# Mutating a minibinder against a bacterial carrier domain-containing protein

Target, a bacterial carrier domain-containing protein (possibly one domain of it): MKPDLSEYVASRVAILDRVRRILRDTMKLKIEAEAIDPDAPLFGTGLGMDSVDAVELLMQLDSVFGLYLAGSPQDFVKIRTVNTIVDAVMELGDEP

Starting binder, 64 residues: NRERERRRERDRRIVRFIYRIFYREVREDRGLEPTPEILLRLFRERYPDFSAELVELFKEELNQ

The predicted pose of the binder on its target:
């Protein structure tokens, strides 16, 4: 159990770092990726993503993690925060 | 000016990505021929808040 927990944490941290970098690049943010609050809303008063930004983010996540997201309403729920993206990657990702 | 050109290039990539996804959905999930009419209907249903510019860009992709 402990080796499994350690692997889980390491995998989550690695995915979190990659997601932060993807988001910074997609939104052209001027801050360090590590400064992105993983619970901050991406839409609305948070980072202010619109629907076009969201599709671009889905496109990048599909390319990097193989999520095969089609932009359905259910897919937009998965990208509300960095943490929800990480959850989706760990649940749905093709890469071991 | 460069900013406008980059935005158009981004929009083209987005529209092409959507086209490929919807093409596959219509053919594989619905068993239908993915005609321009069907694909445009799906686009408007799925992304009702997209700008008129993006809708026109998608229509251009359908006519390719």
């Amino acid at each position: 159990m402990k080796p499994d927990l350690s692997e889980y944490v390491a995998s989550r941290v690695a995915i979190l770092d990659r997601v932060r970098r993807i988001l910074r690049d997609t939104m052209k943010l001027k801050i360090e990726a590590e400064a992105i609050d993983p619970d901050a809303p991406l839409f609305g008063t948070g980072l202010g993503m619109d629907s076009v930004d969201a599709v671009e983010l889905l496109m990048q996540l599909d390319s990097v993690f193989g999520l095969y997201l089609a932009g359905s309403p259910q897919d937009f729920v998965k990208i509300r925060t960095v943490n929800t993206i990480v959850d989706a990657v760990m649940e749905l990702g093709d890469e071991p | 000016n460069r900013e406008r050109e980059r935005r158009r290039e981004r929009d083209r990539r987005i529209v092409r990505f959507i086209y490929r996804i919807f093409y596959r959905e219509v053919r594989e999930d619905r068993g239908l021929e993915p005609t321009p009419e069907i694909l445009l209907r799906l686009f408007r249903e799925r992304y009702p808040d997209f700008s008129a510019e993006l809708v026109e860009l998608f229509k251009e992709e359908l006519n390719q």

The site covered a helical stretch of the target and the loop beyond it, mixing hydrophobic V52, V55 and M59 with acidic D53 and E56. From binder helix 1, R10 formed salt bridges with both acids, I14, F17 and I18 lay along target V55 and M59, and I21 reached target A70. Binder R46, in helix 2, met target G71 and S72, while Y47, D49 and F50 in the following loop covered target S51, V52 and V55.

Structures and outcomes alike were computed rather than measured, with each mutant judged by a model's score for its interface. The parent sequence means the best design at the time, and all mutations were in the binder.

## Mutant 1: R13->V, I14->W, F50->Y

In helix 1, R13 grazed target E56 and M59, and I14 rested against target V55 and E56. Loop residue F50 covered target S51 and V52. The mutant was inferior by the score and was dropped. It had no reliable binding geometry. Tryptophan may have been too bulky for position 14, though its effect was not separated from the others.

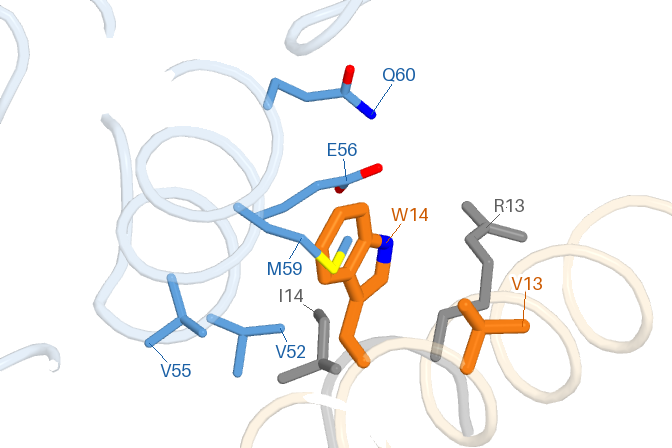
I14->W and R13->V overlaid on the parent's pose near target V52, V55, E56 and M59, with old side chains gray, new ones orange and target residues blue. Here and below, any dashes link polar atoms that lie close in one sampled model; a bond that most other predictions lack is treated as absent in the text.

## Mutant 2: R10->M, F17->H, F22->W

Along helix 1, R10 had paired with target D53 and E56, F17 had leaned on target M59, and F22 had brushed target A70. These mutations were expected to reduce affinity, so the parent sequence stayed. The model could not place the mutant with confidence. Losing the positive charge and putting a more polar ring beside methionine were both plausible costs.

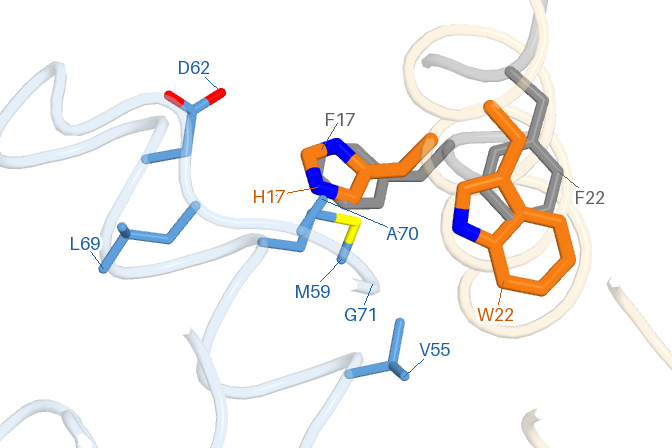
F17->H and F22->W with target V55, M59, D62 and A70.

## Mutant 3: R20->K

R20, in helix 1, had no lasting contact with the target. Exchanging it for lysine left the score essentially unchanged, and the mutation was not kept. Lysine made no lasting contact either, so the swap probably just preserved a charge outside the interface.

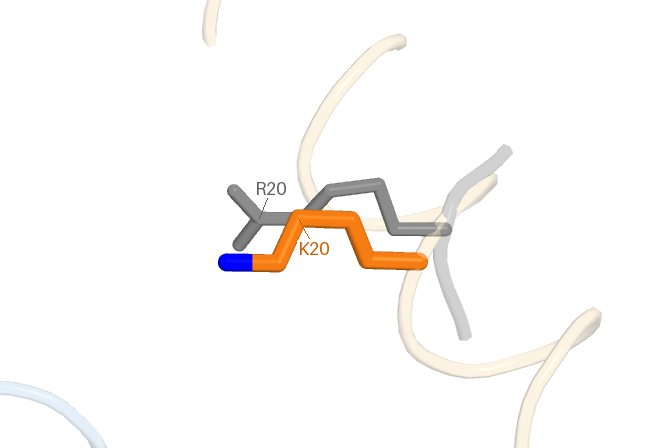
R20->K, with no target residue near enough to draw.

## Mutant 4: F17->M, F50->I, L54->S

F17 had contacted target M59, F50 had covered target S51 and V52, and L54 in helix 3 had just reached target V52. The result was a poorer predicted binder with an uncertain pose, and it was discarded. Removing two aromatic rings and a leucine may have thinned the hydrophobic face too much.

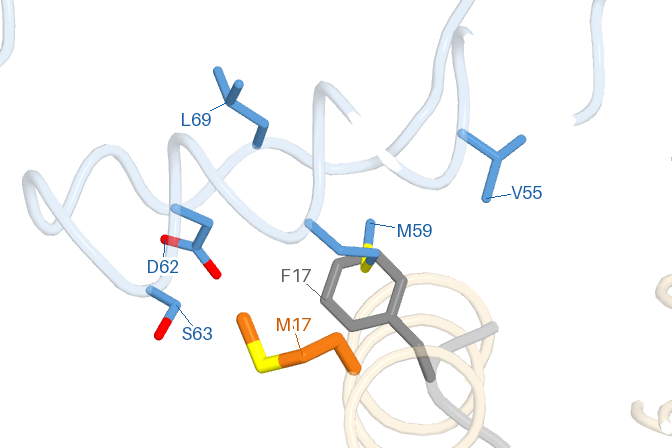
F17->M beside target V55, M59, D62 and L69.

## Mutant 5: D49->Y

Loop residue D49 had formed a hydrogen bond with target S51. Tyrosine here was inferior by the score and was not adopted. No dependable complex emerged. A short carboxylate is a good partner for a serine hydroxyl, and the large ring may have disrupted that pairing or the shape of the loop.

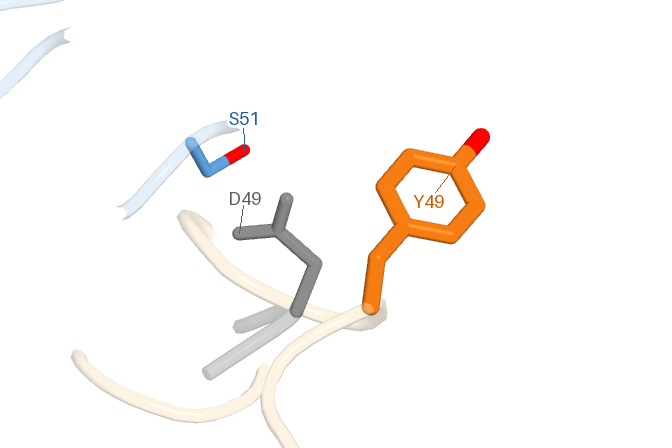
D49->Y next to target S51.

## Mutant 6: R10->M, F17->G

R10 had bridged to target D53 and E56, while F17 had sat on target M59. The pair of mutations was expected to reduce affinity and was rejected. The pose was unresolved, but methionine cannot form salt bridges, and glycine offers no side chain and tends to destabilize helices. Either could have contributed.

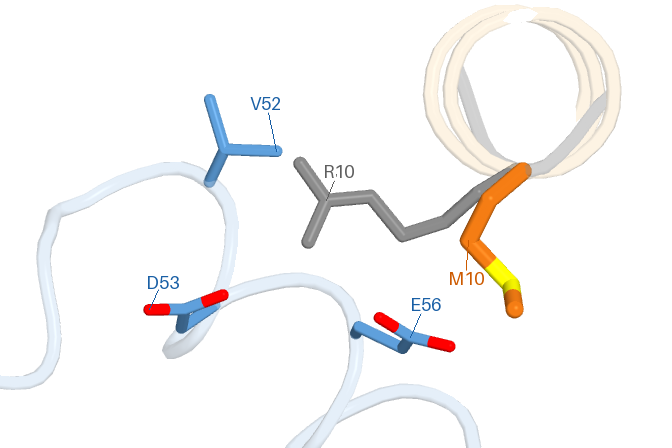
R10->M overlaid on the parent's pose, with target V52, D53 and E56.

## Mutant 7: D11->N, F22->L, Y47->F

In helix 1, D11 and F22 had made only glancing contact with target V52 and A70, respectively. Loop residue Y47 had pressed against target V55. The mutant was a comparable predicted binder, and the parent sequence was retained. N11 and L22 had no steady partners, F47 still met target V55, and binder F17 now touched it too. The ring at position 47 therefore seemed more important than its hydroxyl.

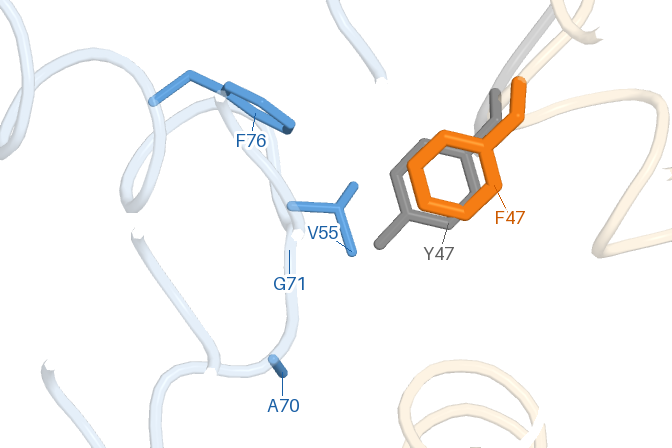
Y47->F among target V55, A70, G71 and F76.

## Mutant 8: D11->Y

D11 had lain at the fringe of target V52. Its replacement by tyrosine was expected to enhance affinity, and this mutant became the parent sequence. Y11 packed against target V52, and binder F17 gained contact with target V55. A broad aromatic ring can cover a valine as a short polar side chain cannot, which would also explain why asparagine had found no steady contact here.

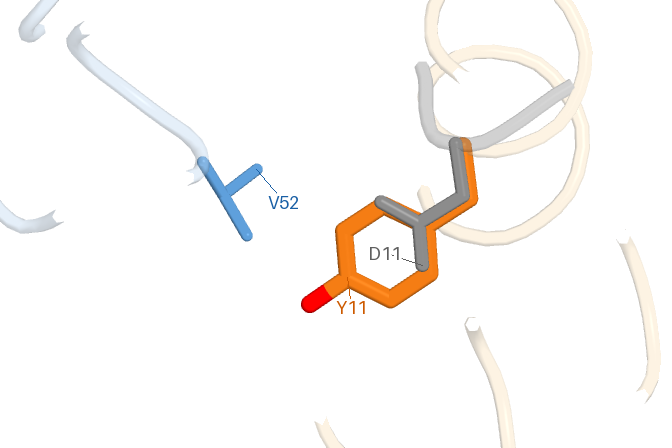
D11->Y beside target V52.

## Mutant 9: I14->V, I21->Q, E25->Y

Within helix 1, I14 had touched target V55, I21 had touched target A70, and E25 had no regular partner. The mutant proved superior by the score, and all three mutations were carried forward.

V14 kept the contact with target V55. Q21 lay against target Y68, and Y25 made a backbone hydrogen bond with that same residue. Binder F17 added target L58 and D62, and binder R46 picked up target S72. The gain may have come from extending the interface along the target loop, with the smaller valine perhaps letting the helix settle closer. No single mutation could be credited.

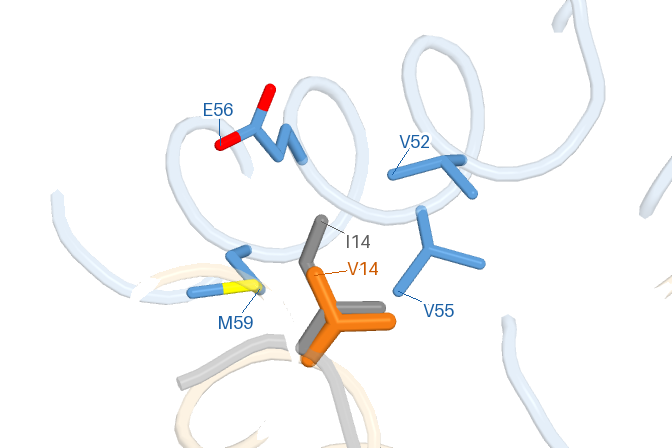
I14->V with target V52, V55, E56 and M59.

## Mutant 10: E5->A, R20->K, Y23->R, R46->F

E5, R20 and Y23 in helix 1 had no persistent target contacts. R46 in helix 2 had hydrogen-bonded to the backbone of target G71 and stretched across target G71, S72, P73 and F76. Together the four mutations gave a better predicted binder, which became the parent sequence.

F46 covered target G71, S72 and P73 without the hydrogen bond, while binder Q21 gained one to the backbone of target L69. The other three new residues stayed clear of the target. A flat ring may suit this glycine- and proline-containing surface better than a flexible charged chain, although R46->F was not tested alone.

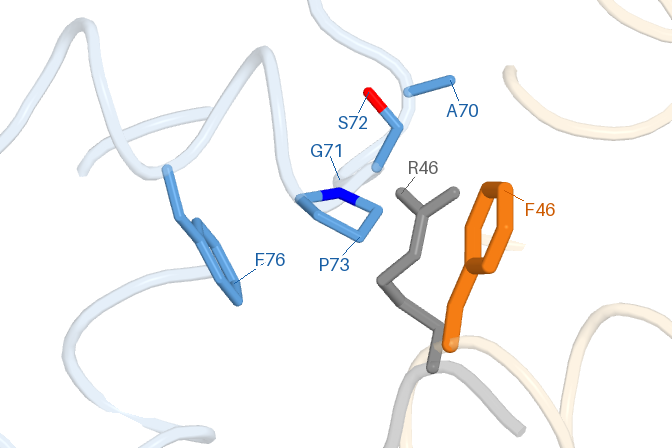
R46->F against target G71, S72, P73 and F76.

## Mutant 11: R30->M, N63->A

Neither R30 in helix 1 nor N63 in helix 3 had engaged the target consistently. Predicted affinity was about the same after mutation, and the parent sequence stood. The replacements also lay outside the interface, the likely reason they mattered so little.

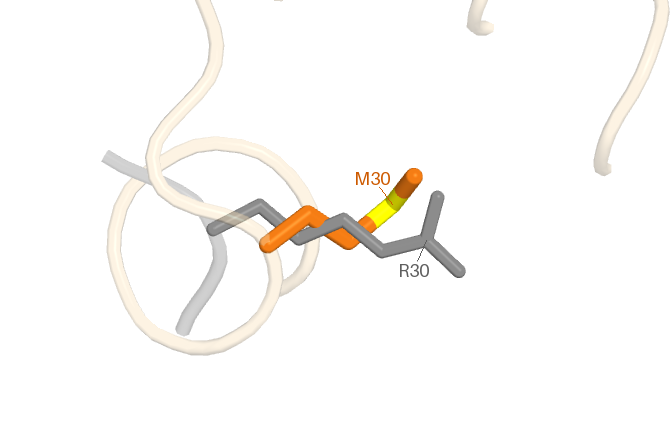
R30->M, with no target residue within drawing range.

## Mutant 12: R10->L, R13->Q, F17->W, Y25->Q

R10 had rested on target V52 and paired with target D53 and E56, and R13 had skimmed target M59. F17 had nestled among target V55, L58, M59 and D62. Y25 had touched target A70 and held its backbone hydrogen bond with target Y68. By the score the mutant was inferior, and it was set aside.

W17 kept the old contacts, reached target L69 and G71, and hydrogen-bonded to target D62. Q13 settled on target M59. However, L10 retained only contact with target E56, and Q25 only with target A70. Binder Q21 shifted from target Y68 to G71, and binder R24 replaced it in bonding to the target L69 backbone. The lost salt bridges and rearranged loop contacts may have outweighed the extra packing.

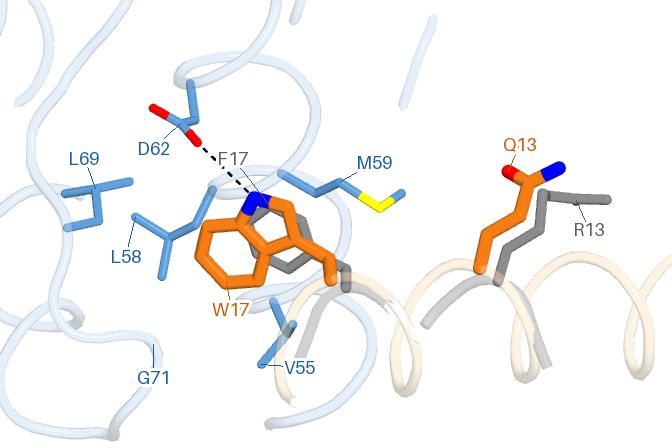
F17->W and R13->Q with target V55, L58, M59, D62, L69 and G71.

## Mutant 13: F17->Q, I18->R, F22->Y, F50->L

F17 had occupied the patch around target L58 and M59, and I18 had met target V55. F22 had only brushed target A70, while F50 had covered target S51 and V52. This was a far poorer predicted binder, without a trustworthy pose, and it was dropped. Placing an amide and a charge against hydrophobic surface was probably costly, since both favor contact with water.

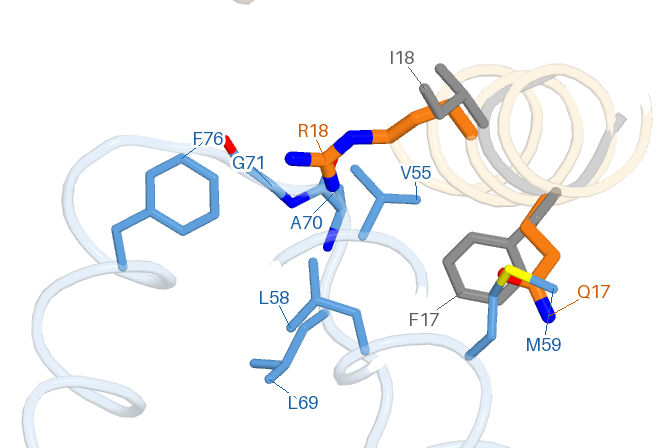
F17->Q and I18->R overlaid on the parent's pose, with target V55, L58, M59 and F76.

## Mutant 14: E9->A, F22->L

In helix 1, E9 had no stable target partner, and F22 lay at the edge of target A70. The mutant was superior by the score and took over as the parent sequence. A9 remained off the interface and L22 still only grazed target A70, so the contacts did not explain the gain. Alanine may have steadied the helix.

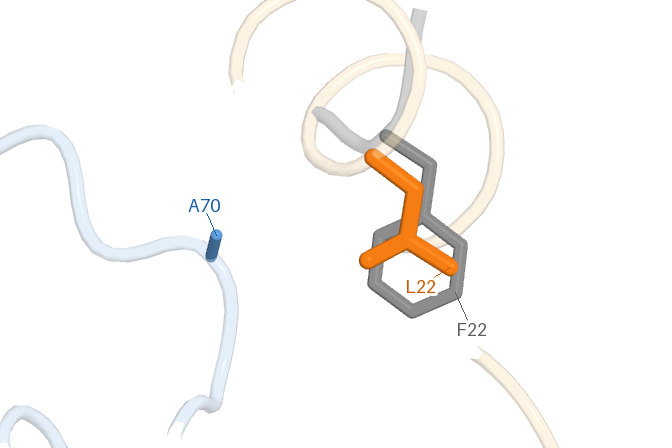
F22->L near target A70.

## Mutant 15: L32->E, Y47->H

Of these two loop residues, L32 had no sustained target contact, whereas Y47 had lain against target V55 and F76. The mutations were expected to reduce affinity sharply and were not kept. H47 held on to target F76 but lost V55, and E32 found no partner. The smaller, more polar ring probably filled this hydrophobic spot poorly, though L32->E could also have disturbed the binder's fold.

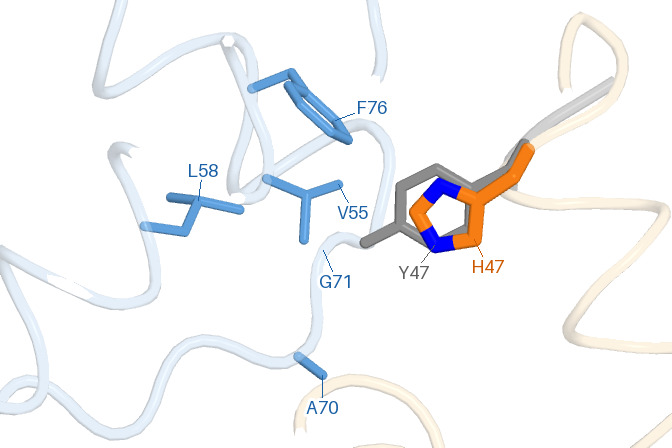
Y47->H with target V55, L58 and F76.

## Mutant 16: Y47->G

This mutation removed the side chain that spanned target V55 and F76. The mutant was far inferior by the score, leaving the parent sequence in place. It could not be docked convincingly. As a single mutation, it showed how strongly the prediction depended on position 47, probably through both the ring's packing and a loop less flexible than glycine allows.

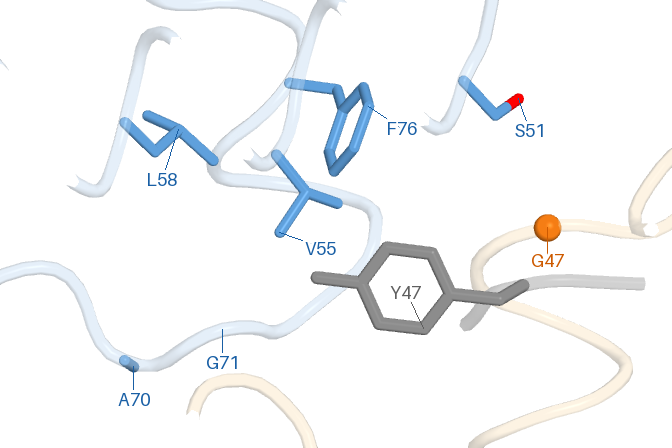
Y47->G with target S51, V55, L58 and F76.

## Mutant 17: Y11->N, Y25->E, F46->R

Y11 had covered target V52, Y25 had met target A70, and F46 had lain across target G71, S72 and P73. Replacing all three rings produced a poorer predicted binder, which was rejected.

N11 scarcely reached target V52, E25 had no steady contact, and R46 kept only target P73. Binder F17 lost target L58 and D62, and binder R24 lost target Y68. A new salt bridge from binder R13 to target E56 and extra packing by binder V14 did not compensate. The rings seemed collectively to help seat the binder across the whole site.

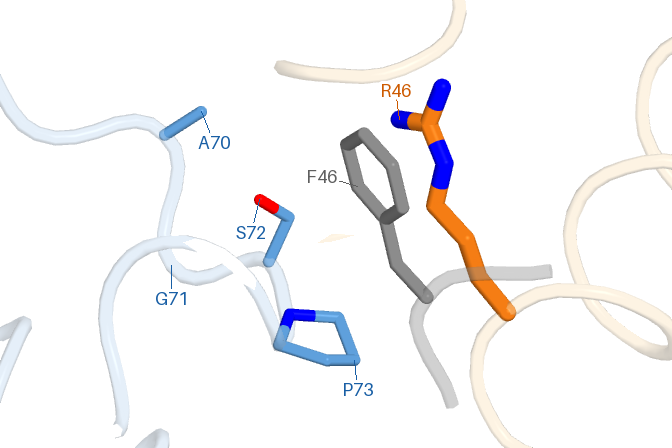
F46->R beside target A70, G71, S72 and P73.

## Mutant 18: R24->K, Y47->L, F50->Y

R24 in helix 1 had leaned on target Y68, Y47 on target V55 and F76, and F50 on target S51 and V52. A large reduction in affinity was expected, and the mutant was discarded. Its placement was too uncertain to read contacts from. Leucine may lack the reach of a six-membered ring at position 47, but the other two mutations could share the blame.

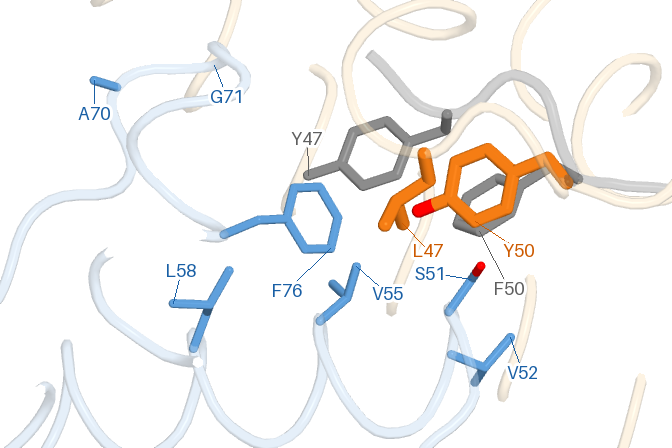
Y47->L and F50->Y with target S51, V52, V55 and F76.

## Mutant 19: R10->Y, F17->Q, F46->I

R10 had supplied the salt bridges to target D53 and E56. F17 had contacted target V55, L58, M59 and D62, and F46 had covered target G71 through P73. The mutant was a much poorer predicted binder and was not adopted. No credible pose was found, possibly because three separate parts of the interface were weakened at once.

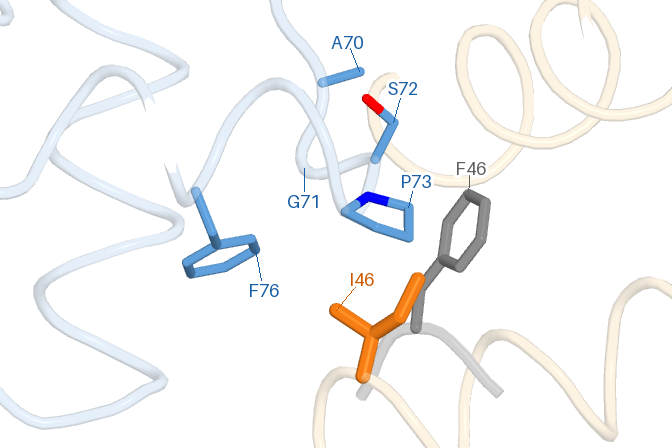
F46->I near target G71, S72, P73 and F76.

## The resulting design

Mutant 14 was the best design overall: NRERARRRARYRRVVRFIYKQLRRYVREDRGLEPTPEILLRLFREFYPDFSAELVELFKEELNQ

It carried E5->A, E9->A, D11->Y, I14->V, R20->K, I21->Q, F22->L, Y23->R, E25->Y and R46->F. It was a far better predicted binder than the starting design, and its interface was modelled with confidence.

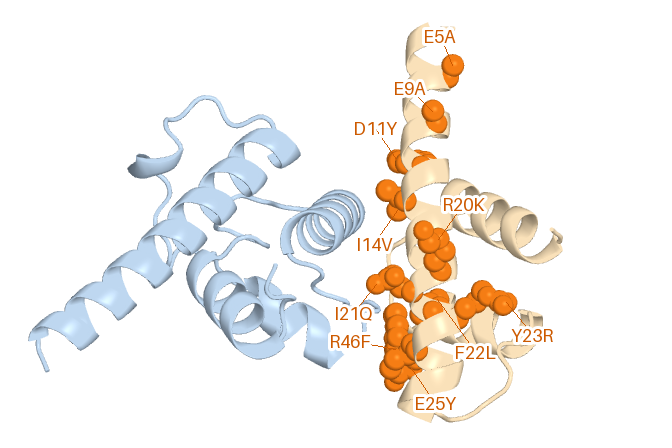
The final complex, with the target pale blue, the binder pale orange and side chains that differ from the start as orange spheres.

## What this target wants from a binder

The predictions favored hydrophobic cover for target V55 and its neighbors, supplied by binder V14, F17, I18 and Y47. Position 47 appeared to need a tyrosine or phenylalanine ring. Binder Y11 and F50 covered target V52, and tyrosine at position 11 was the only gain traced to a single mutation.

Around this center, they favored binder R10 opposite target D53 and E56. Along the target loop, the best combination placed binder F46 over target G71 through P73, Y25 on target A70, and Q21 and R24 against target Y68, with the glutamine hydrogen-bonding to the target L69 backbone.

The predictions disfavored glycine at binder position 47 and tyrosine at 49, each tested alone, and mutants with histidine or leucine at 47 also fared far worse. Every mutant that replaced R10, F17 or F50 was inferior, although always with other mutations present. Overall, they favored keeping the aromatic contacts and salt bridges, and keeping charged or polar side chains off the hydrophobic center.